# Fitting a minibinder to a putative pre-16S rRNA nuclease

The surface this binder covers runs from the target's N-terminal region, across strands and loops, to a helix near its C-terminus, and mixes acidic side chains with nonpolar patches. The target is a putative pre-16S rRNA nuclease from the Parcubacteria group, possibly a single domain of it. The binder has 70 residues and meets it with two helices and the loop between them.

Target sequence: MEDSSIKTYLGIDWGGKRIGLAIGDSSTKIASPYKTVGDINDVLSEIEYEEIDVVVIGKPLKMADVYSDLDKDYIAFVRELEERVDVPIKKIDERLSSKHADSLPGDKKTKANRDEIAAMLILQDFFDGAETDEPLF

Starting binder: MSKRLIKALFRFIRAILFVAELALEGLADNPFVKYWAEKIPERLPEFLKIIIKSYEKEKKEKKKKKKKKR

Predicted structure:
């Protein structure tokens, strides 16, 4: 059961027009950069192609207004994802898990990889939190 | 090794290469680069145990198949 129970995780940093993806495995519990895509159909294609077992999606910084246009677009994205995939979707609060995201340097290389790095932080925080057996959300 | 374990190995290596690339570009002191540089070796021992168990399981299965053929 040990190696047959290896699960593959997709970390998602939803940014509206750009969606950062990271991938990792229960055997390593290390997030790896994957790609940046433009819409939910691309996300669904990657879920199928990589045989993802669990989706981990970041929740944007704590929302002061639940009815803002950005909040509505995020909610719609998550609902469509939940309707179209059969795997569990875990939500993680980016404010608590990505406190270092603002310290990324602004040079060309880290800017080009920012979405994937943000997704890596989300997925890695999920892996680190799972060691405590505490619910993350 | 199983298909899933092989993929996990490549993704683990990809994470190592990604962090190394950032460090070589002058970002070795960046907090995120330091975080992954610490996290990767922290996770390696348990991953190695999983790989070794997978190898031992395959060795046992090959022995059983040889006995059945006789």
């Amino acid at each position: 059961m040990e190696d047959s129970s290896i699960k593959t995780y997709l970390g998602i940093d939803w940014g509206g027009k750009r969606i950062g993806l990271a991938i990792g495995d229960s055997s390593t519990k290390i997030a790896s950069p994957y790609k940046t895509v433009g819409d939910i159909n691309d996300v669904l294609s990657e879920i199928e192609y990589e045989e993802i077992d669990v989706v981990v999606i970041g929740k944007p910084l704590k929302m002061a207004d639940v009815y803002s246009d950005l909040d509505k677009d995020y909610i719609a994205f998550v609902r469509e994802l939940e309707e179209r995939v059969d795997v569990p979707i875990k939500k993680i609060d980016e404010r608590l898990s990505s406190k270092h995201a603002d310290s990324l340097p602004g040079d060309k290389k880290t800017k080009a990889n920012r979405d994937e790095i943000a997704a890596m932080l989300i997925l890695q925080d999920f892996f680190d939190g799972a060691e405590t057996d505490e619910p993350l959300f | 090794m199983s298909k899933r374990l092989i993929k996990a190995l490549f993704r683990f290596i990809r994470a190592i290469l990604f962090v190394a690339e950032l460090a070589l570009e002058g970002l070795a002191d960046n907090p995120f680069v330091k975080y992954w540089a610490e996290k990767i070796p922290e996770r390696l021992p348990e991953f190695l145990k999983i790989i070794i168990k997978s190898y031992e399981k395959e060795k046992k299965e090959k022995k059983k198949k040889k006995k059945k053929k006789r």

All structures and binding outcomes here are computer predictions, not measurements. Each step makes one change to the best design so far and is compared with that design.

## Step 1

What does K to R at position 3, in the binder's first helix, do? Predicted binding stays about the same. K3 has no steady contact, while arginine forms a salt bridge with the target's E51. The new charge pair brings no clear benefit, and K3 stays.

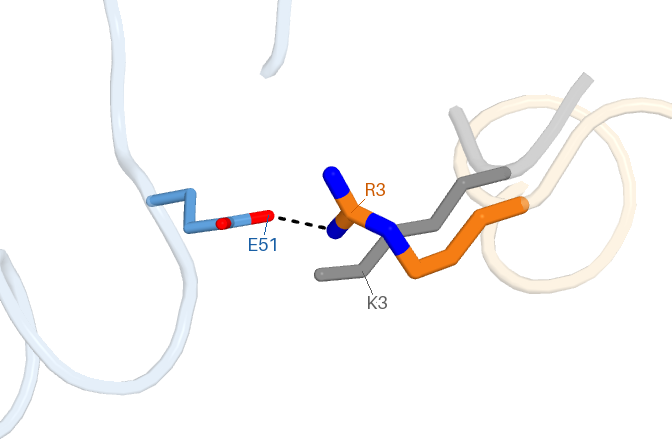
K to R at position 3 beside the target's E51, with the old side chain gray, the new one orange and target residues blue. The close-ups each come from a single predicted structure, whose polar contacts are dashed; the text goes by what most predictions agree on, which may be fewer bonds.

## Step 2

How does K to F at position 39, in the second helix, fare? It is predicted to diminish binding sharply. Lysine lies against the target's I30 and forms a salt bridge with D128. Phenylalanine touches the target's Q124 and D128 but offers no charge, and the binder's A15, Y35 and W36 each lose a contact. An uncharged ring seems ill suited to this acidic spot, so K39 stays.

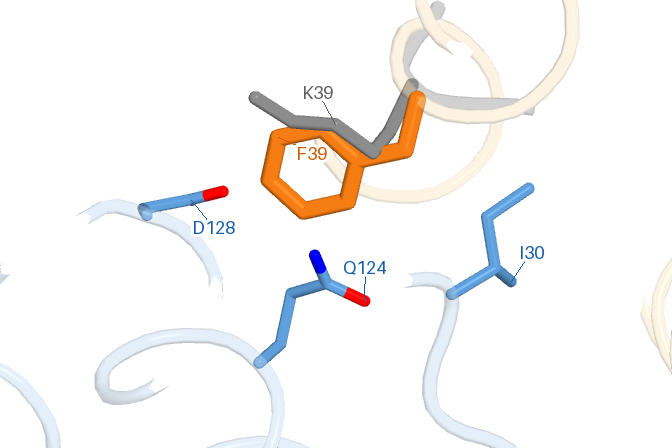
K to F at position 39, with the target's I30, Q124 and D128.

## Step 3

What follows from L to Y at position 27, in the connecting loop? The change is predicted to boost binding. Both side chains rest on the target's P105, and the binder's I50 gains a contact with the target's M1. Aromatic rings often stack well on proline, which may explain the gain. Y27 joins the best design so far.

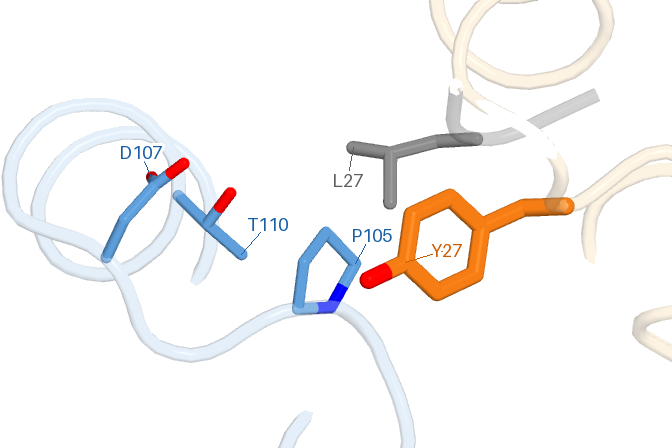
L to Y at position 27, with the target's P105, D107 and T110.

## Step 4

How does L to I at position 5, in the first helix, compare? Isoleucine is predicted to diminish binding. Like leucine, it touches the target's I6. The binder's W36 gains a hydrogen bond to the target's A31 backbone, but S2 loses one to the target's D3, and I50 leaves the target's M1. Branching nearer the backbone may unsettle this end of the interface. L5 stays.

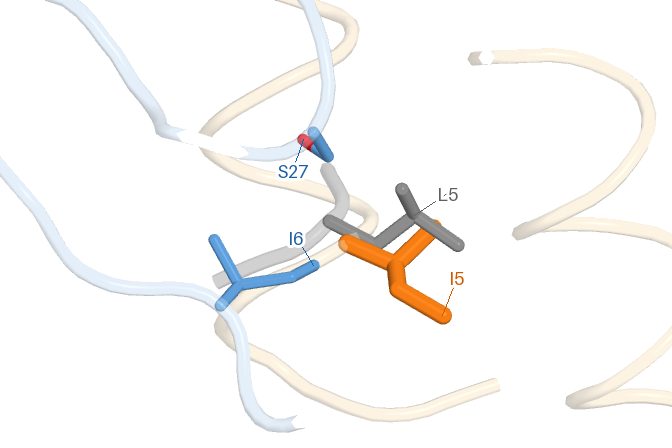
L to I at position 5, with the target's I6 and S27.

## Step 5

What about W to M at position 36, in the second helix? Methionine is predicted to boost binding. Tryptophan touches the target's M120 and Q124, and methionine only Q124. The binder's F18 and K39 each lose a contact, while its R11 gains a backbone hydrogen bond with the target's S32. A slimmer, flexible side chain may let the helices settle better. M36 is carried forward alongside Y27.

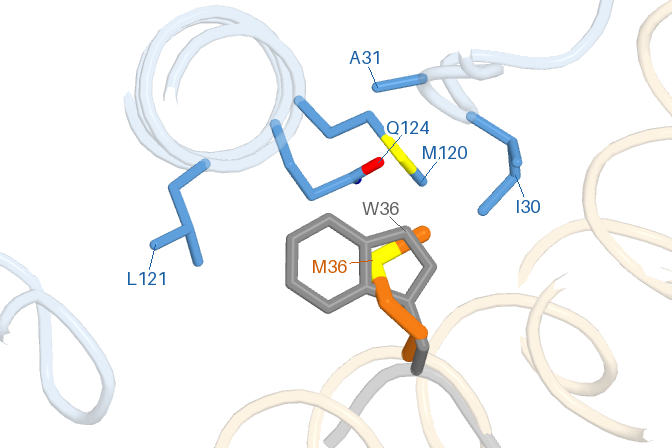
W to M at position 36, with the target's I30, A31, M120, L121 and Q124.

## Step 6

What happens with L to Q at position 5? The change is predicted to diminish binding greatly. Leucine now touches the target's D3 and I6, whereas glutamine keeps only I6. The binder's S2 and R11 lose hydrogen bonds to the target's D3 and S32, respectively, though R43 gains contacts. A polar amide is probably a poor partner for nonpolar I6, and leucine remains.

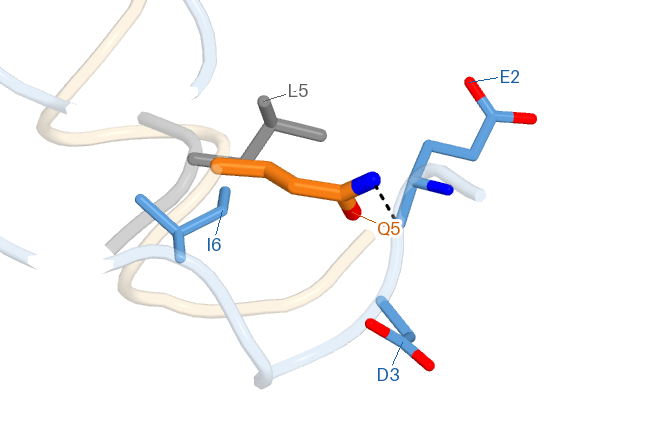
L to Q at position 5, with the target's E2, D3 and I6.

## Step 7

What is the effect of A to V at position 8, in the first helix? Valine is predicted to diminish binding. Both residues sit against the target's D25, but with valine the binder's S2, R4 and R11 each lose a hydrogen bond, while R43 gains one. The extra bulk may nudge the helix out of place. A8 stays.

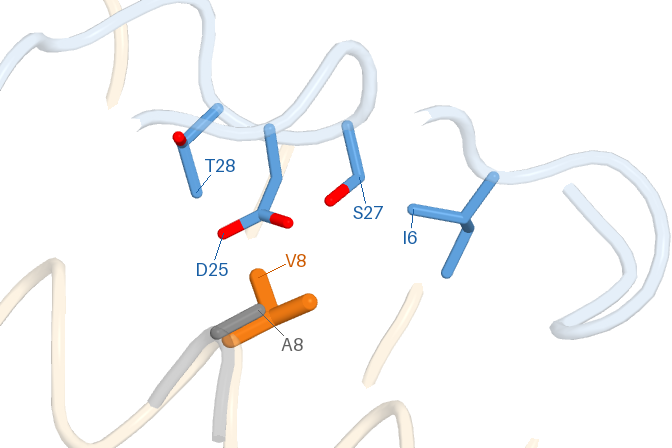
A to V at position 8, with the target's I6, D25, S27 and T28.

## Step 8

How does M to R at position 1, the binder's N-terminal tip, turn out? It is predicted to diminish binding. Either side chain only grazes the target's D3, and arginine makes no salt bridge. The binder's S2, L5 and S54 each lose a contact with that aspartate, which likely accounts for the decline. Methionine stays.

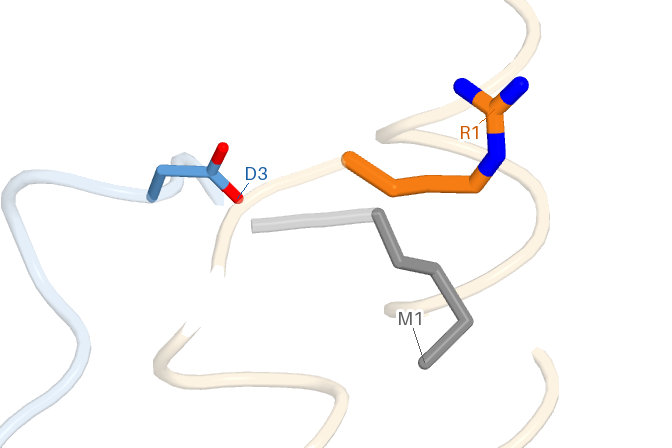
M to R at position 1, with the target's D3.

## Step 9

What does S to H at position 54, in the second helix, bring? Histidine is predicted to diminish binding. Serine hydrogen-bonds to the target's D3, whereas the ring just brushes it, and the binder's S2 and L5 lose their hold on it too. The small hydroxyl seems better placed, so S54 stays.

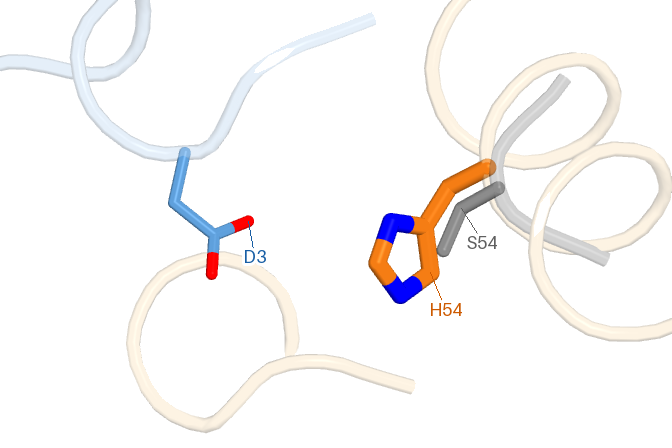
S to H at position 54, with the target's D3.

## Step 10

What comes of F to Y at position 18, in the first helix? Predicted binding is essentially unchanged. Both rings lie against the target's P33, I117 and M120. This nonpolar patch appears to tolerate the hydroxyl without rewarding it, and F18 stays.

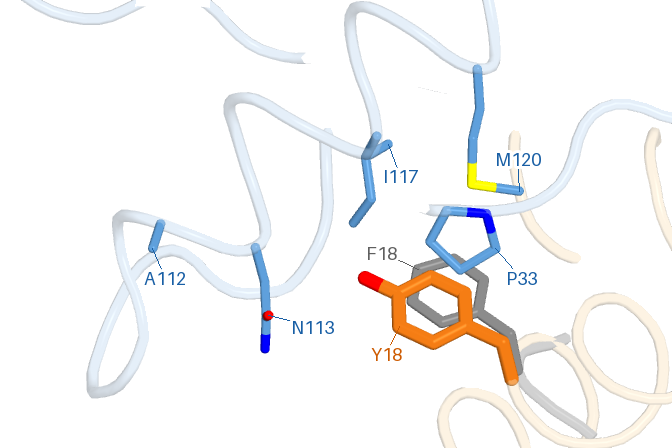
F to Y at position 18, with the target's P33, A112, N113, I117 and M120.

## Step 11

How about E to D at position 25, in the first helix? The prediction hardly moves. Glutamate has no lasting contact, and the shorter aspartate only skims the target's K109, forming no salt bridge. E25 stays.

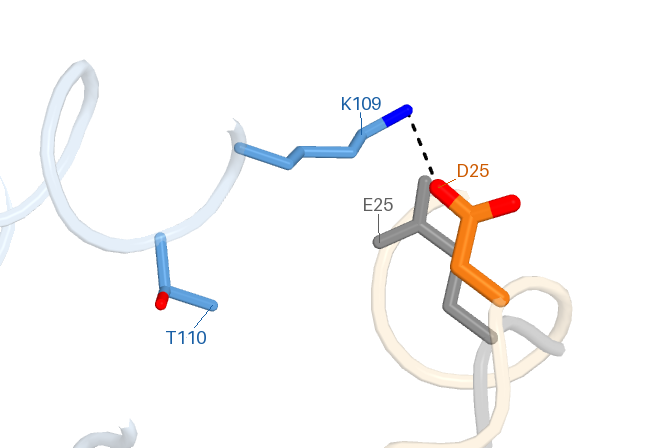
E to D at position 25, with the target's K109 and T110.

## Step 12

What does Y to L at position 35, in the second helix, do? Predicted binding holds level. Tyrosine rests on the target's Q124 and hydrogen-bonds to D128, while leucine only grazes these and L121. A new contact between the binder's P31 and the target's H100 may compensate. Y35 stays.

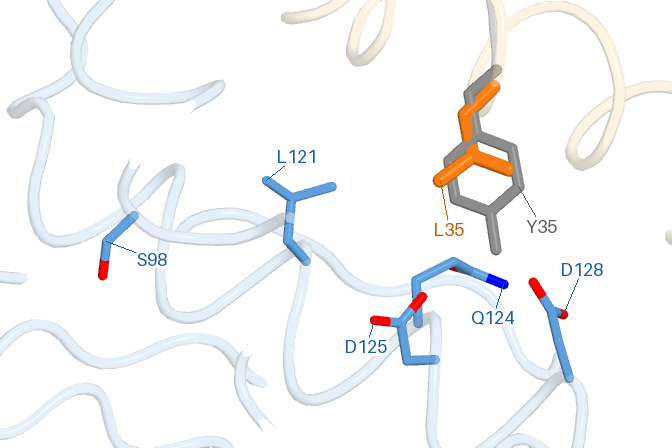
Y to L at position 35, with the target's S98, L121, Q124, D125 and D128.

## Step 13

How does F to I at position 18 fare? It makes little difference to predicted binding. Isoleucine keeps the target's P33 but trades I117 and M120 for A112. The binder's K7 gains a salt bridge with the target's E50, while R11 loses its backbone hydrogen bond. A ring seems optional here, though F18 stays.

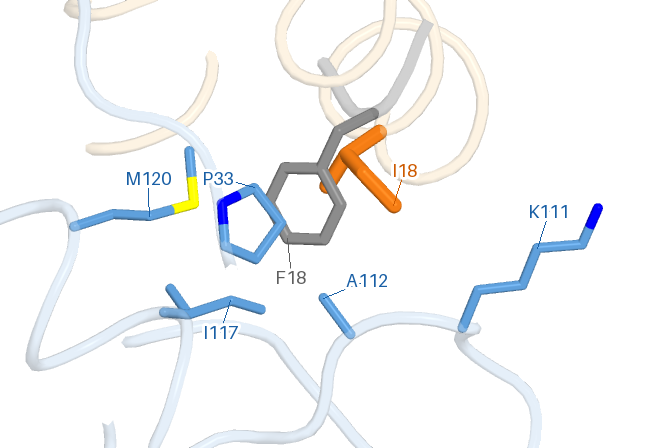
F to I at position 18, with the target's P33, K111, A112, I117 and M120.

## Step 14

What results from L to M at position 5? Methionine is predicted to diminish binding. It keeps the target's I6 but loses D3, and the binder's S2, I50 and S54 each give up a contact nearby. With isoleucine and glutamine also falling short, leucine's shape seems to matter as well as its nonpolar character. L5 stays.

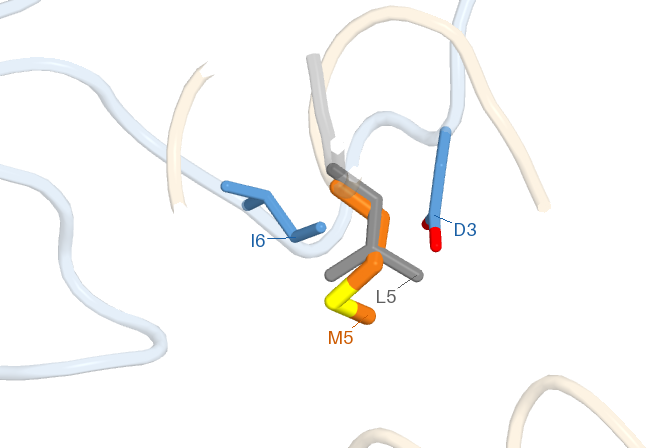
L to M at position 5, with the target's D3 and I6.

## Step 15

What happens with S to Y at position 2, just before the first helix? The change is predicted to diminish binding. Serine hydrogen-bonds to the target's D3 through both backbone and side chain, while tyrosine makes no stable contact. The binder's L5, I50 and S54 also lose contacts, although F18 gains one. The ring is probably too large to take serine's place, so S2 stays.

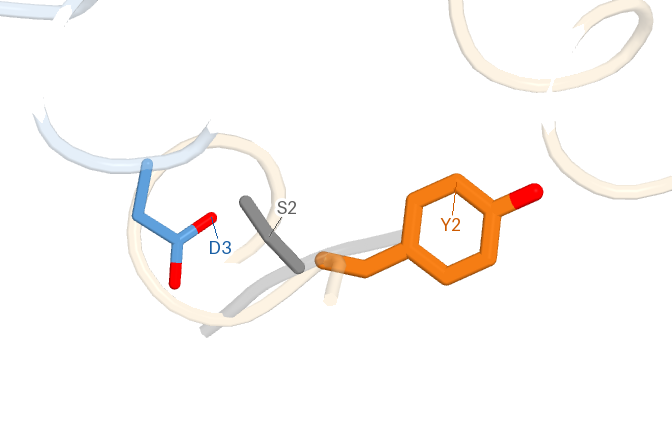
S to Y at position 2, with the target's D3.

## Step 16

How does S to T at position 54 compare? Threonine is predicted to diminish binding. It keeps a hydroxyl yet loses the hydrogen bond to the target's D3, and the binder's S2 and L5 each lose a contact there. The binder's R43 gains a hydrogen bond to the target's K29 backbone and escapes its like charge, apparently too little to compensate. As with histidine, added bulk may be the trouble. S54 stays.

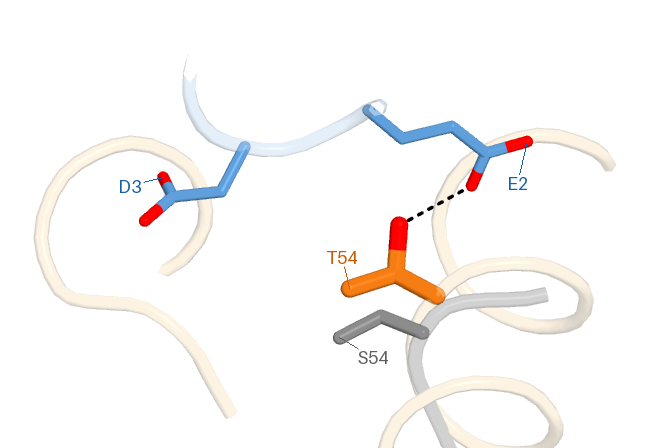
S to T at position 54, with the target's E2 and D3.

## Step 17

What about K to R at position 39? Predicted binding is much the same. Arginine preserves the salt bridge with the target's D128, and the binder's Y27 and Y35 gain contacts with the target's T110 and D125, respectively. Set beside the phenylalanine result, this suggests that positive charge is what counts. K39 stays.

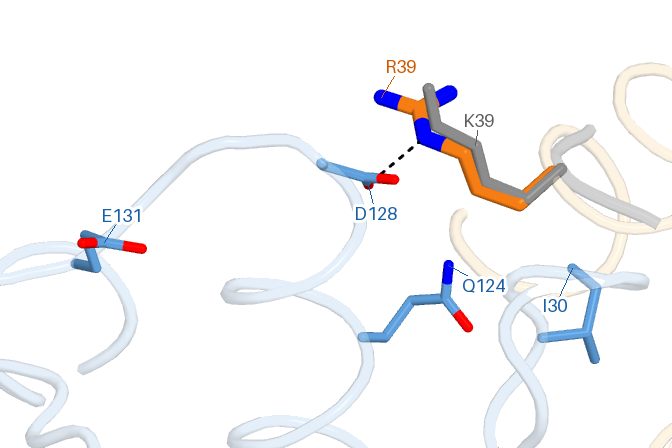
K to R at position 39, with the target's I30, Q124, D128 and E131.

## Step 18

What follows from A to Q at position 15, in the first helix? Glutamine is predicted to diminish binding. It keeps alanine's contact with the target's S32, reaches I30 and hydrogen-bonds to the A31 backbone. The binder's M36 also gains a contact, but R4 and R11 each lose a hydrogen bond and F32 leaves the target's I117. The longer side chain may crowd its neighbors, and A15 stays.

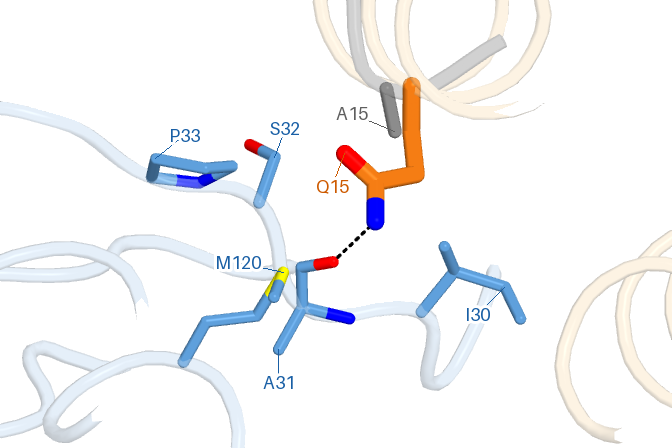
A to Q at position 15, with the target's I30, A31, S32, P33 and M120.

## Step 19

What does E to K at position 25 do? Predicted binding barely shifts. Neither side chain holds a steady contact with the target, which probably explains why reversing the charge matters so little. E25 stays.

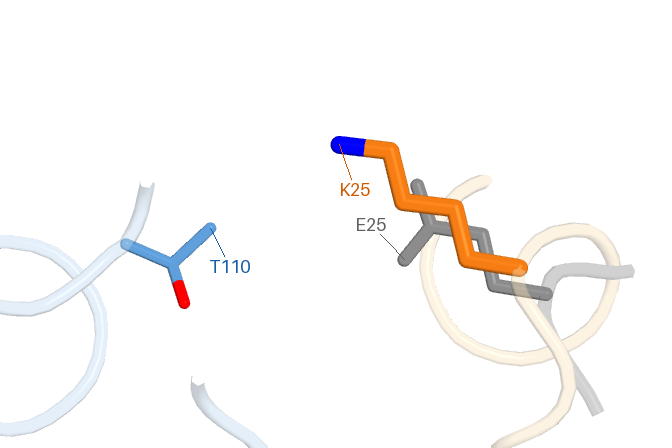
E to K at position 25, with the target's T110.

## What this target wants

The best design overall carries two changes, L to Y at position 27 and W to M at position 36. Together they are predicted to boost binding greatly over the start, and the interface is modelled with confidence.

Final binder: MSKRLIKALFRFIRAILFVAELALEGYADNPFVKYMAEKIPERLPEFLKIIIKSYEKEKKEKKKKKKKKR

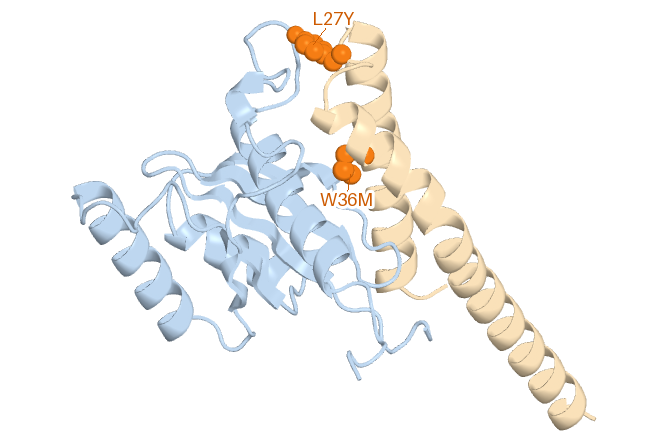
The whole final complex, with the target pale blue, the binder pale orange and the side chains that differ from the start as orange spheres.

The predictions favor small serines at binder positions 2 and 54 to hydrogen-bond with the target's D3, and leucine at 5 against its I6. They also favor alanine at 8 and 15, tyrosine at 27 on the target's P105, methionine over tryptophan at 36, and a positive charge at 39 facing the target's D128.

Other modelled contacts go untested by any change. The binder's R4, R11 and R43 form salt bridges with acidic target residues, F12 and I40 cover the target's I30, F47 rests on its S27 and T28, and F32 meets its L104, I117, M120 and L121. Binder positions 3, 18, 25 and 35 tolerate the alternatives tried.

The predictions weigh against extra bulk at binder positions 2, 8, 15 and 54, arginine at 1, replacing leucine at 5, and an uncharged ring at 39. A new contact is no guarantee of better predicted binding, especially when hydrogen bonds elsewhere are lost.